Mutating a minibinder against ribosomal protein L17

The target is the 50S ribosomal protein L17 from Pseudobdellovibrionaceae, a component of the large subunit of the bacterial ribosome.

Target sequence: MSSHKKLTKRFSRRNGPKKMLIKGLLVNLINNESIVTTKSKAFEIKRHFDKSITLAKKNDLNSLRILIARLSNKDAAIKLVKDIAPKFQTRNGGYTSVVKMPNRQGDNSPMALIKII

Starting binder, 93 residues: SPDYTPEENDRRLIERLRALSDAGGPTAYTEMKIAIVEVEDYLTPVAREAVDRADEAYRRLRDTSDPLPGQLFYELFEEDYAQAEAEAAAAAQ

Backbone model:
Amino acid sequence: MSSHKKLTKRFSRRNGPKKMLIKGLLVNLINNESIVTTKSKAFEIKRHFDKSITLAKKNDLNSLRILIARLSNKDAAIKLVKDIAPKFQTRNGGYTSVVKMPNRQGDNSPMALIKII
Amino acid sequence: SPDYTPEENDRRLIERLRALSDAGGPTAYTEMKIAIVEVEDYLTPVAREAVDRADEAYRRLRDTSDPLPGQLFYELFEEDYAQAEAEAAAAAQ
Repeated sequence: MSSHKKLTKRFSRRNGPKKMLIKGLLVNLINNESIVTTKSKAFEIKRHFDKSITLAKKNDLNSLRILIARLSNKDAAIKLVKDIAPKFQTRNGGYTSVVKMPNRQGDNSPMALIKII
Repeated sequence: SPDYTPEENDRRLIERLRALSDAGGPTAYTEMKIAIVEVEDYLTPVAREAVDRADEAYRRLRDTSDPLPGQLFYELFEEDYAQAEAEAAAAAQ
């Protein structure tokens, strides 16, 4: 009998849930061109966005496929390649601004606005 | 599109790439890449292989010749697709 009970796993220390959160915030940045999040997440998103722009600037089919896979979002990858990356072709780095926002009420977390320049 | 057979998706892609080639312009290759990724999961294996070969050839030429028109990508794809389709038909005999 190969049917068995579902396995219960603890996810408390796994990088998977954090990677999904950062991926989702990155897609939101691409789609809305600005987001508000914690300061630490804003800087992490900035690093991933910079890598995504660098890849988009290669301008080949394989790079677009890699972007789709990394973002798990075809429309965001297309927007990045078609609408966003072209304005950065002559620039290396500095694709976003990160500006301090008022701390979040409740837990007093430092917040930041990250936006695509 | 999942609403069409793979062969119909092949034909629709070919028609779209031809239209982009005929229109030309500096964004033609980018629009071709977008058209491809929007449908590639629904193409025949023949068409998928032709796309990959055409892009590889286009990239190699772009590295030695700059700039390249998007029309060249379409011409490479059309040639590879016709050859791959003929080879698949012969193998099925």

The site is mostly helical. It offers the nonpolar side chains of Leu61, Leu64, Ile68, Ile78 and Val81, the positive charges of Lys58, Arg65, Lys74 and Lys82, and a polar stretch comprising Asn59 and Asp60, both in a loop, and Asn62. The binder meets it with its second and third helices and the loop between them.

All structures and binding changes here come from computation, and none has been observed in an experiment. Each step mutates the template, meaning the best design so far, and is compared with it.

The first step, Asp55Thr in the binder's third helix, is predicted to bind far worse. Asp55 packs against target Leu61 and hydrogen bonds to its backbone, whereas the threonine variant has no reliable bound structure. Threonine is uncharged and branches close to the main chain, so it may be unable to reproduce that bond.

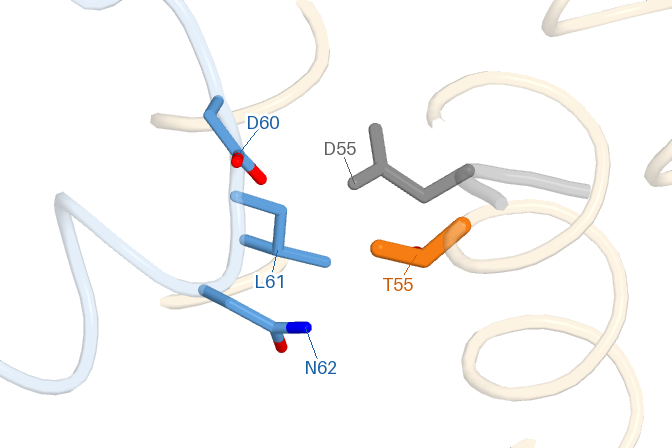
Asp55Thr near target Asp60, Leu61 and Asn62, with the old side chain in gray, the new one in orange and target residues in blue. Each close-up shows one of several predicted models, with close polar atoms joined by dashes; the text counts only contacts that most of the models share.

Tyr29Leu, in the second helix, ranks about level with the template. Tyrosine rests on target Asp60, while leucine rests on Asn59. Binder Asp55 gains a hydrogen bond to the Asn62 backbone but comes close to the like-charged Asp60, and binder Arg59 now packs on Asn62. Meanwhile, binder Glu31 loses its salt bridge to Lys82, and binder Arg62 its bond to the Asn59 backbone. These shifts may cancel out, and the template keeps its tyrosine.

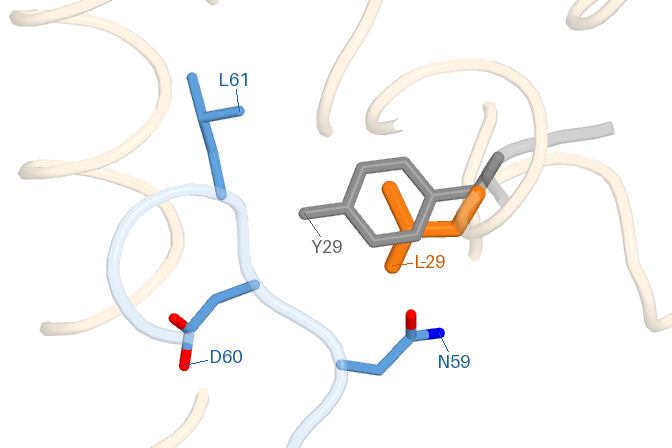
Tyr29Leu beside target Asn59, Asp60 and Leu61.

Glu40Gln, in the binder's connecting loop, is predicted to weaken binding. The glutamate forms a salt bridge with target Arg65, which glutamine replaces with a hydrogen bond. Since the two side chains are nearly the same shape, the negative charge is probably what counts.

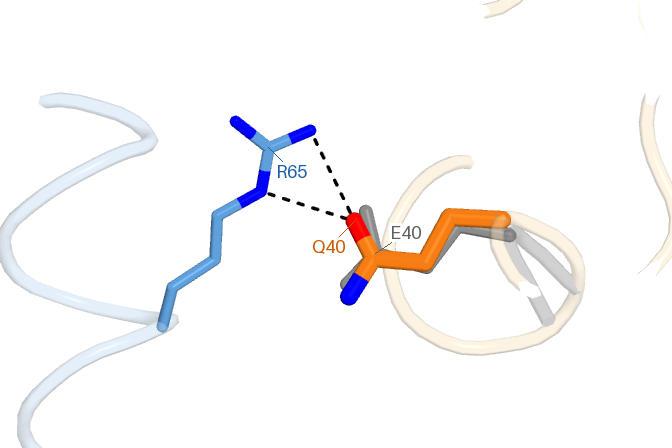
Glu40Gln next to target Arg65.

With Val51Lys, in the third helix, the design ranks far lower. Valine only grazes target Leu61 and Arg65, and the model cannot place the lysine variant with confidence. A long, positive side chain is plausibly unwelcome between a leucine and an arginine.

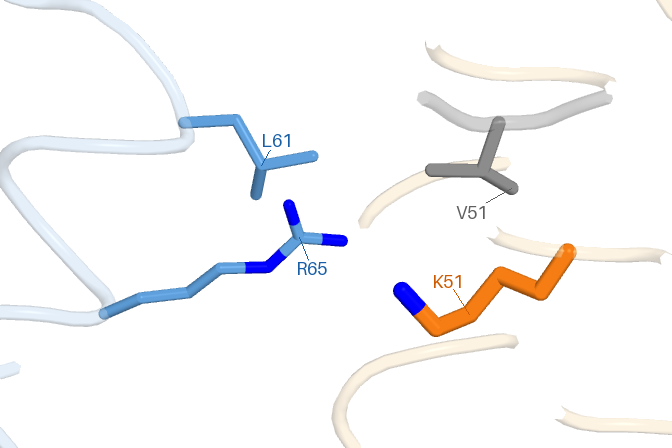
Val51Lys, laid onto the template's pose, with target Leu61 and Arg65.

Val37Trp is predicted to weaken binding severely. From the second helix, Val37 packs against target Leu64, Ile68 and Ile78, and it makes a backbone hydrogen bond with Lys74. The variant yields no dependable complex, which suggests that this nonpolar patch has no room for tryptophan's double ring.

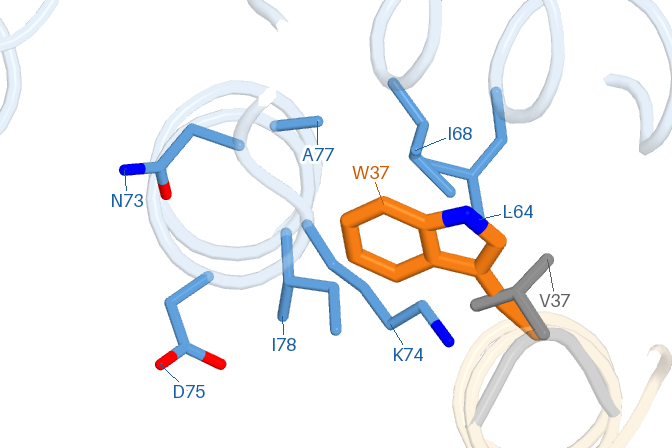
Val37Trp, overlaid on the template's pose, among target residues including Leu64, Ile68, Lys74 and Ile78.

Val37Ile ranks lower than the template. Isoleucine keeps the backbone bond and the packing on target Leu64 and Ile68, adds packing on Leu61 and Lys74, and gives up Ile78. These contacts do not clearly explain the decline, though even one extra carbon may disturb a close fit.

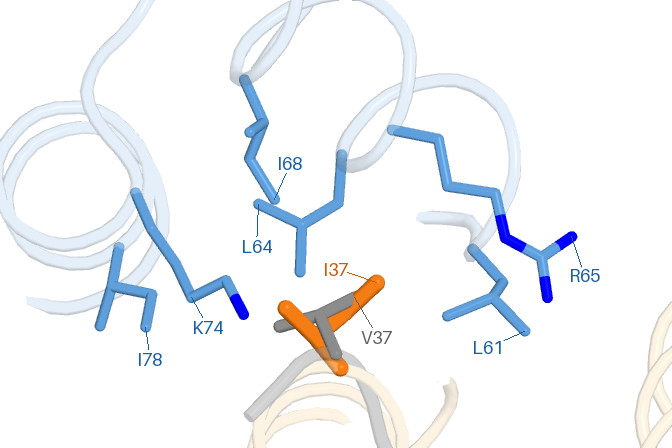
Val37Ile with target Leu61, Leu64, Arg65, Ile68, Lys74 and Ile78.

The next step, Glu40Phe, is predicted to bind much worse. The ring packs on target Arg65 in place of the salt bridge, and binder Arg48 no longer sits close to that like charge. Aromatic rings can pair well with arginine, but here neither the packing nor the eased repulsion seems to repay the lost charge pair.

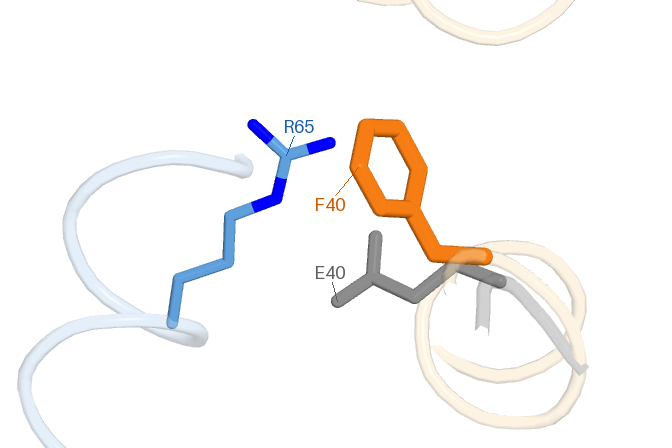
Glu40Phe against target Arg65.

Arg48His and Asp52Leu, made together in the third helix, rank far lower. In the template, both positions face target Arg65: Arg48 as a nearby like charge and Asp52 as a salt bridge partner. The variant's binding mode is uncertain. Losing the acid is a plausible cause, but the two mutations cannot be judged separately.

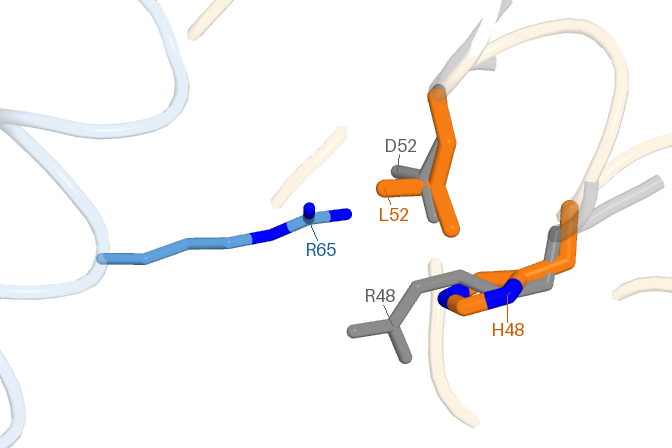
Asp52Leu and Arg48His near target Arg65.

Combining Thr30Ser with Glu40Ala is predicted to weaken binding greatly. Binder Thr30 only brushes target Asn59 and Val81, while Glu40 pairs with Arg65, and no convincing complex emerges once both are shortened. The result agrees with the other replacements of Glu40, although the serine may contribute.

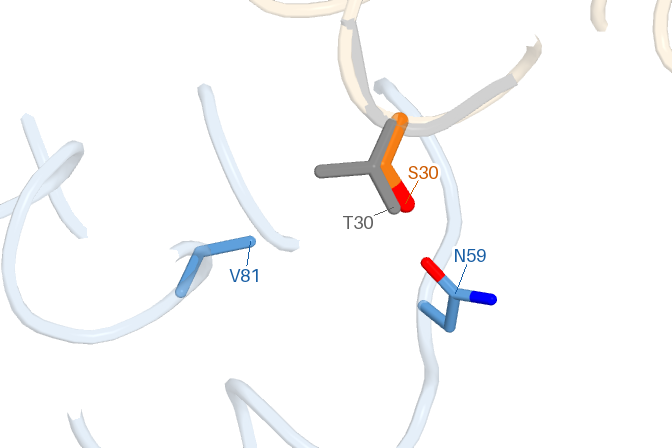
Thr30Ser, placed on the template's pose, with target Asn59 and Val81.

Val37Ser with Asp41Glu also ranks far lower. Binder Asp41, in the loop, makes only glancing contact with target Lys74, whereas Val37 sits on the nonpolar patch. The pair leaves the binder without a trustworthy placement. A small, polar serine would cover that patch poorly, but the longer acid could share the blame.

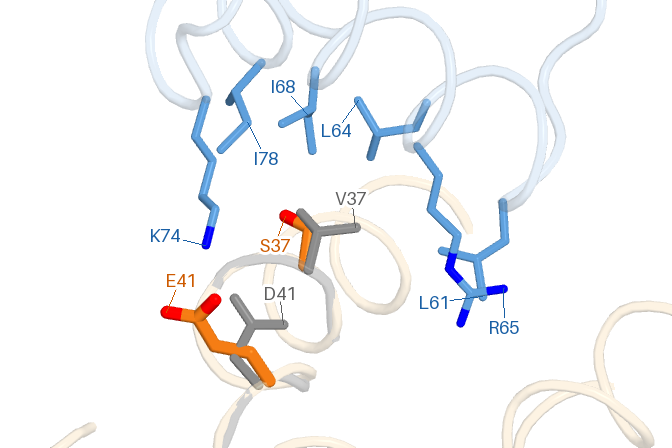
Val37Ser and Asp41Glu, laid onto the template's pose, with target Leu61, Leu64, Arg65, Ile68, Lys74 and Ile78.

The design carrying Asp52Ser and Arg62Lys, both in the third helix, is predicted to bind far worse. Lysine preserves the arginine's hydrogen bonds to the backbone of target Lys58 and Asn59. Serine reduces the salt bridge with Arg65 to a hydrogen bond, and binder Arg48 is no longer near Arg65. The missing negative charge is the likelier cause, though neither mutation is tested alone.

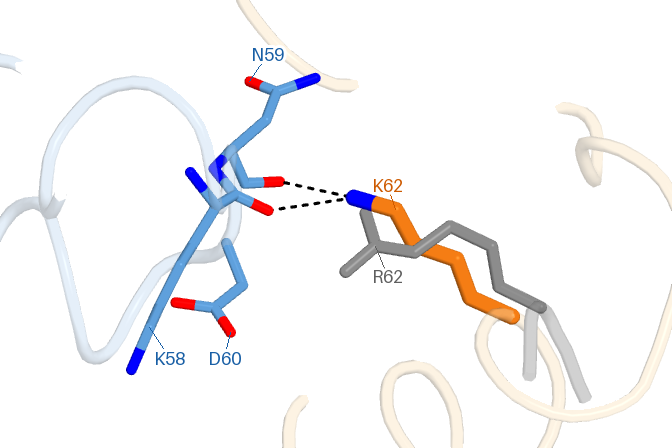
Arg62Lys beside target Lys58, Asn59 and Asp60.

Glu31Lys together with Asp41Gly ranks far below the template. No secure bound structure is found. The first mutation turns a salt bridge partner of target Lys82 into a like charge, and the second removes an acid near Lys74 and may loosen the loop. Because that bridge vanishes with Tyr29Leu at no net cost, added repulsion or the glycine may matter more than its loss.

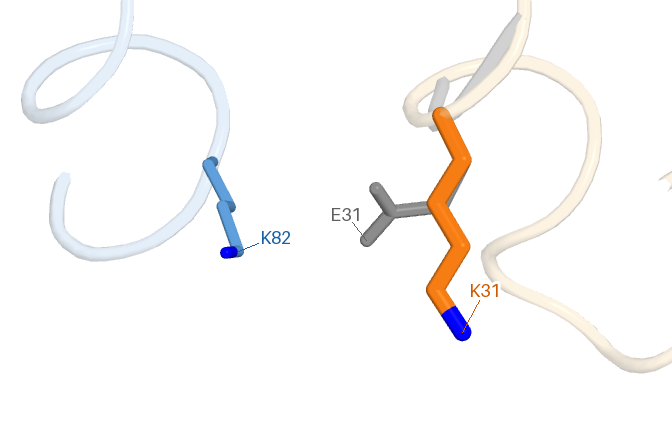
Glu31Lys facing target Lys82.

Glu40Trp sharply weakens predicted binding. Like phenylalanine, tryptophan packs on target Arg65 without a salt bridge, and the close approach of binder Arg48 to Arg65 disappears. A larger ring appears to be no better a substitute for the charge.

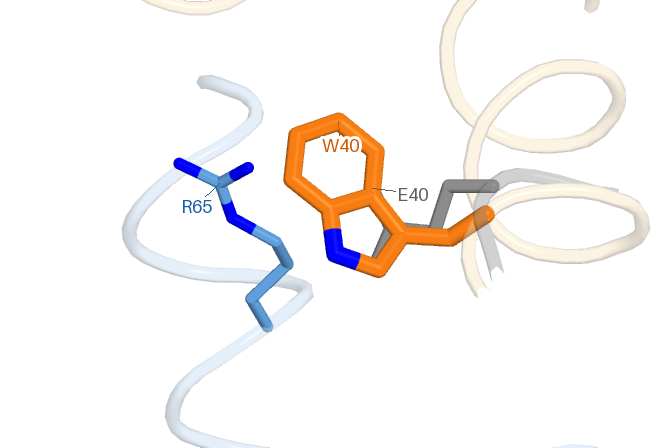
Glu40Trp against target Arg65.

Lys33Leu, in the second helix, is predicted to strengthen binding. The lysine hydrogen bonds to target Asn59 and packs on Asp60 and Leu61. Leucine keeps that packing, while binder Thr30 takes over as the hydrogen bond partner of Asn59. A nonpolar side chain probably suits Leu61 better, and it removes a positive charge facing a largely positive site. This design becomes the template.

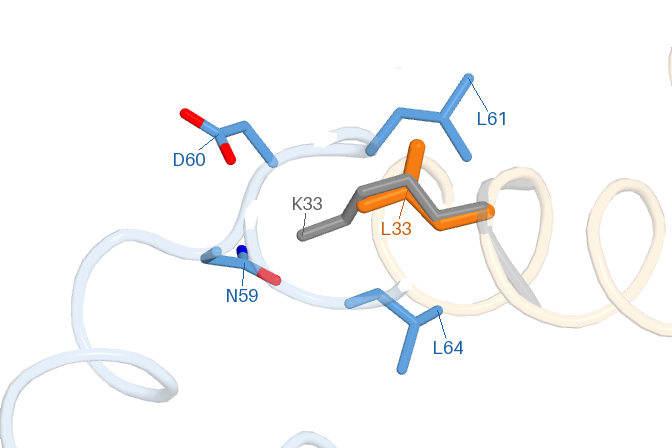
Lys33Leu with target Asn59, Asp60, Leu61 and Leu64.

Adding Tyr29Met and Glu85Met gives a design that ranks higher than this new template. Met29 leaves the tyrosine's contact with target Asp60 and only skims Asn59. Position 85, in the binder's fourth helix, has no lasting target contact before or after. Elsewhere, binder Thr30 and Ile34 gain packing on Val81 and Leu33 on Asn59, while binder Arg62 loses its bond to the Asn59 backbone. The second helix may be settling more closely, but neither mutation can be credited alone. Both enter the template.

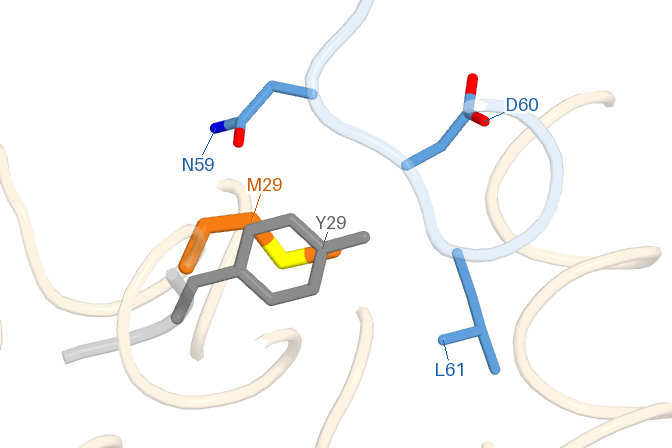
Tyr29Met near target Asn59, Asp60 and Leu61.

Ile36Glu, in the second helix, is predicted to bind far worse. Isoleucine packs on target Leu61, and with glutamate the model finds no reliable arrangement. Even at a positive site, an acid is probably costly where it must lie against a nonpolar side chain.

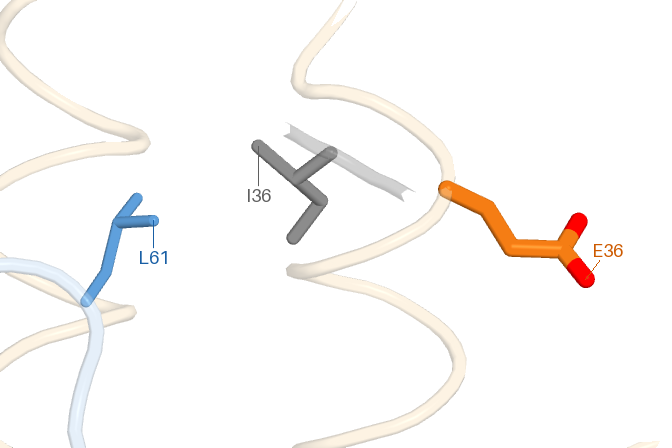
Ile36Glu, overlaid on the template's pose, beside target Leu61.

The best design overall carries Tyr29Met, Lys33Leu and Glu85Met. It ranks far higher than the starting binder, and its interface is predicted with confidence.

Final sequence: SPDYTPEENDRRLIERLRALSDAGGPTAMTEMLIAIVEVEDYLTPVAREAVDRADEAYRRLRDTSDPLPGQLFYELFEEDYAQAMAEAAAAAQ

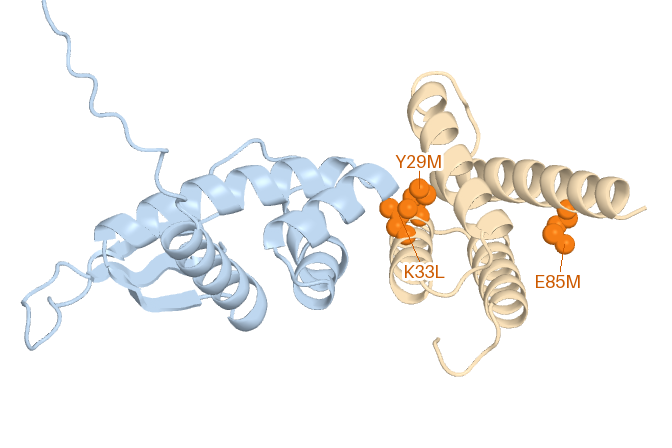
The final complex, with the target in pale blue, the binder in pale orange and the side chains that differ from the start as orange spheres.

For this target, the predictions favor a nonpolar face of moderately sized side chains on the binder's second helix. Leu33 and Ile36 cover target Leu61, Ile34 meets Ile78, Val81 and Lys82, and Val37 fits against Leu64 and Ile68, where valine outranks both larger residues tried. Thr30 borders this face, bonding to Asn59 and packing on Val81.

Around that face, they favor acids at binder positions 40 and 52 to pair with target Arg65, with the clearest evidence at 40, and aspartate at 55 to bond with the backbone of Leu61 and Asn62. Binder Tyr58, Arg59 and Arg62 gather around target Asp60, the last through a salt bridge, while position 29 tolerates some variation. The changes to avoid, by these predictions, are neutral replacements for the acids facing Arg65, bulk at 37, an acid at 36, and new positive charges near Arg65 or, less certainly, Lys82.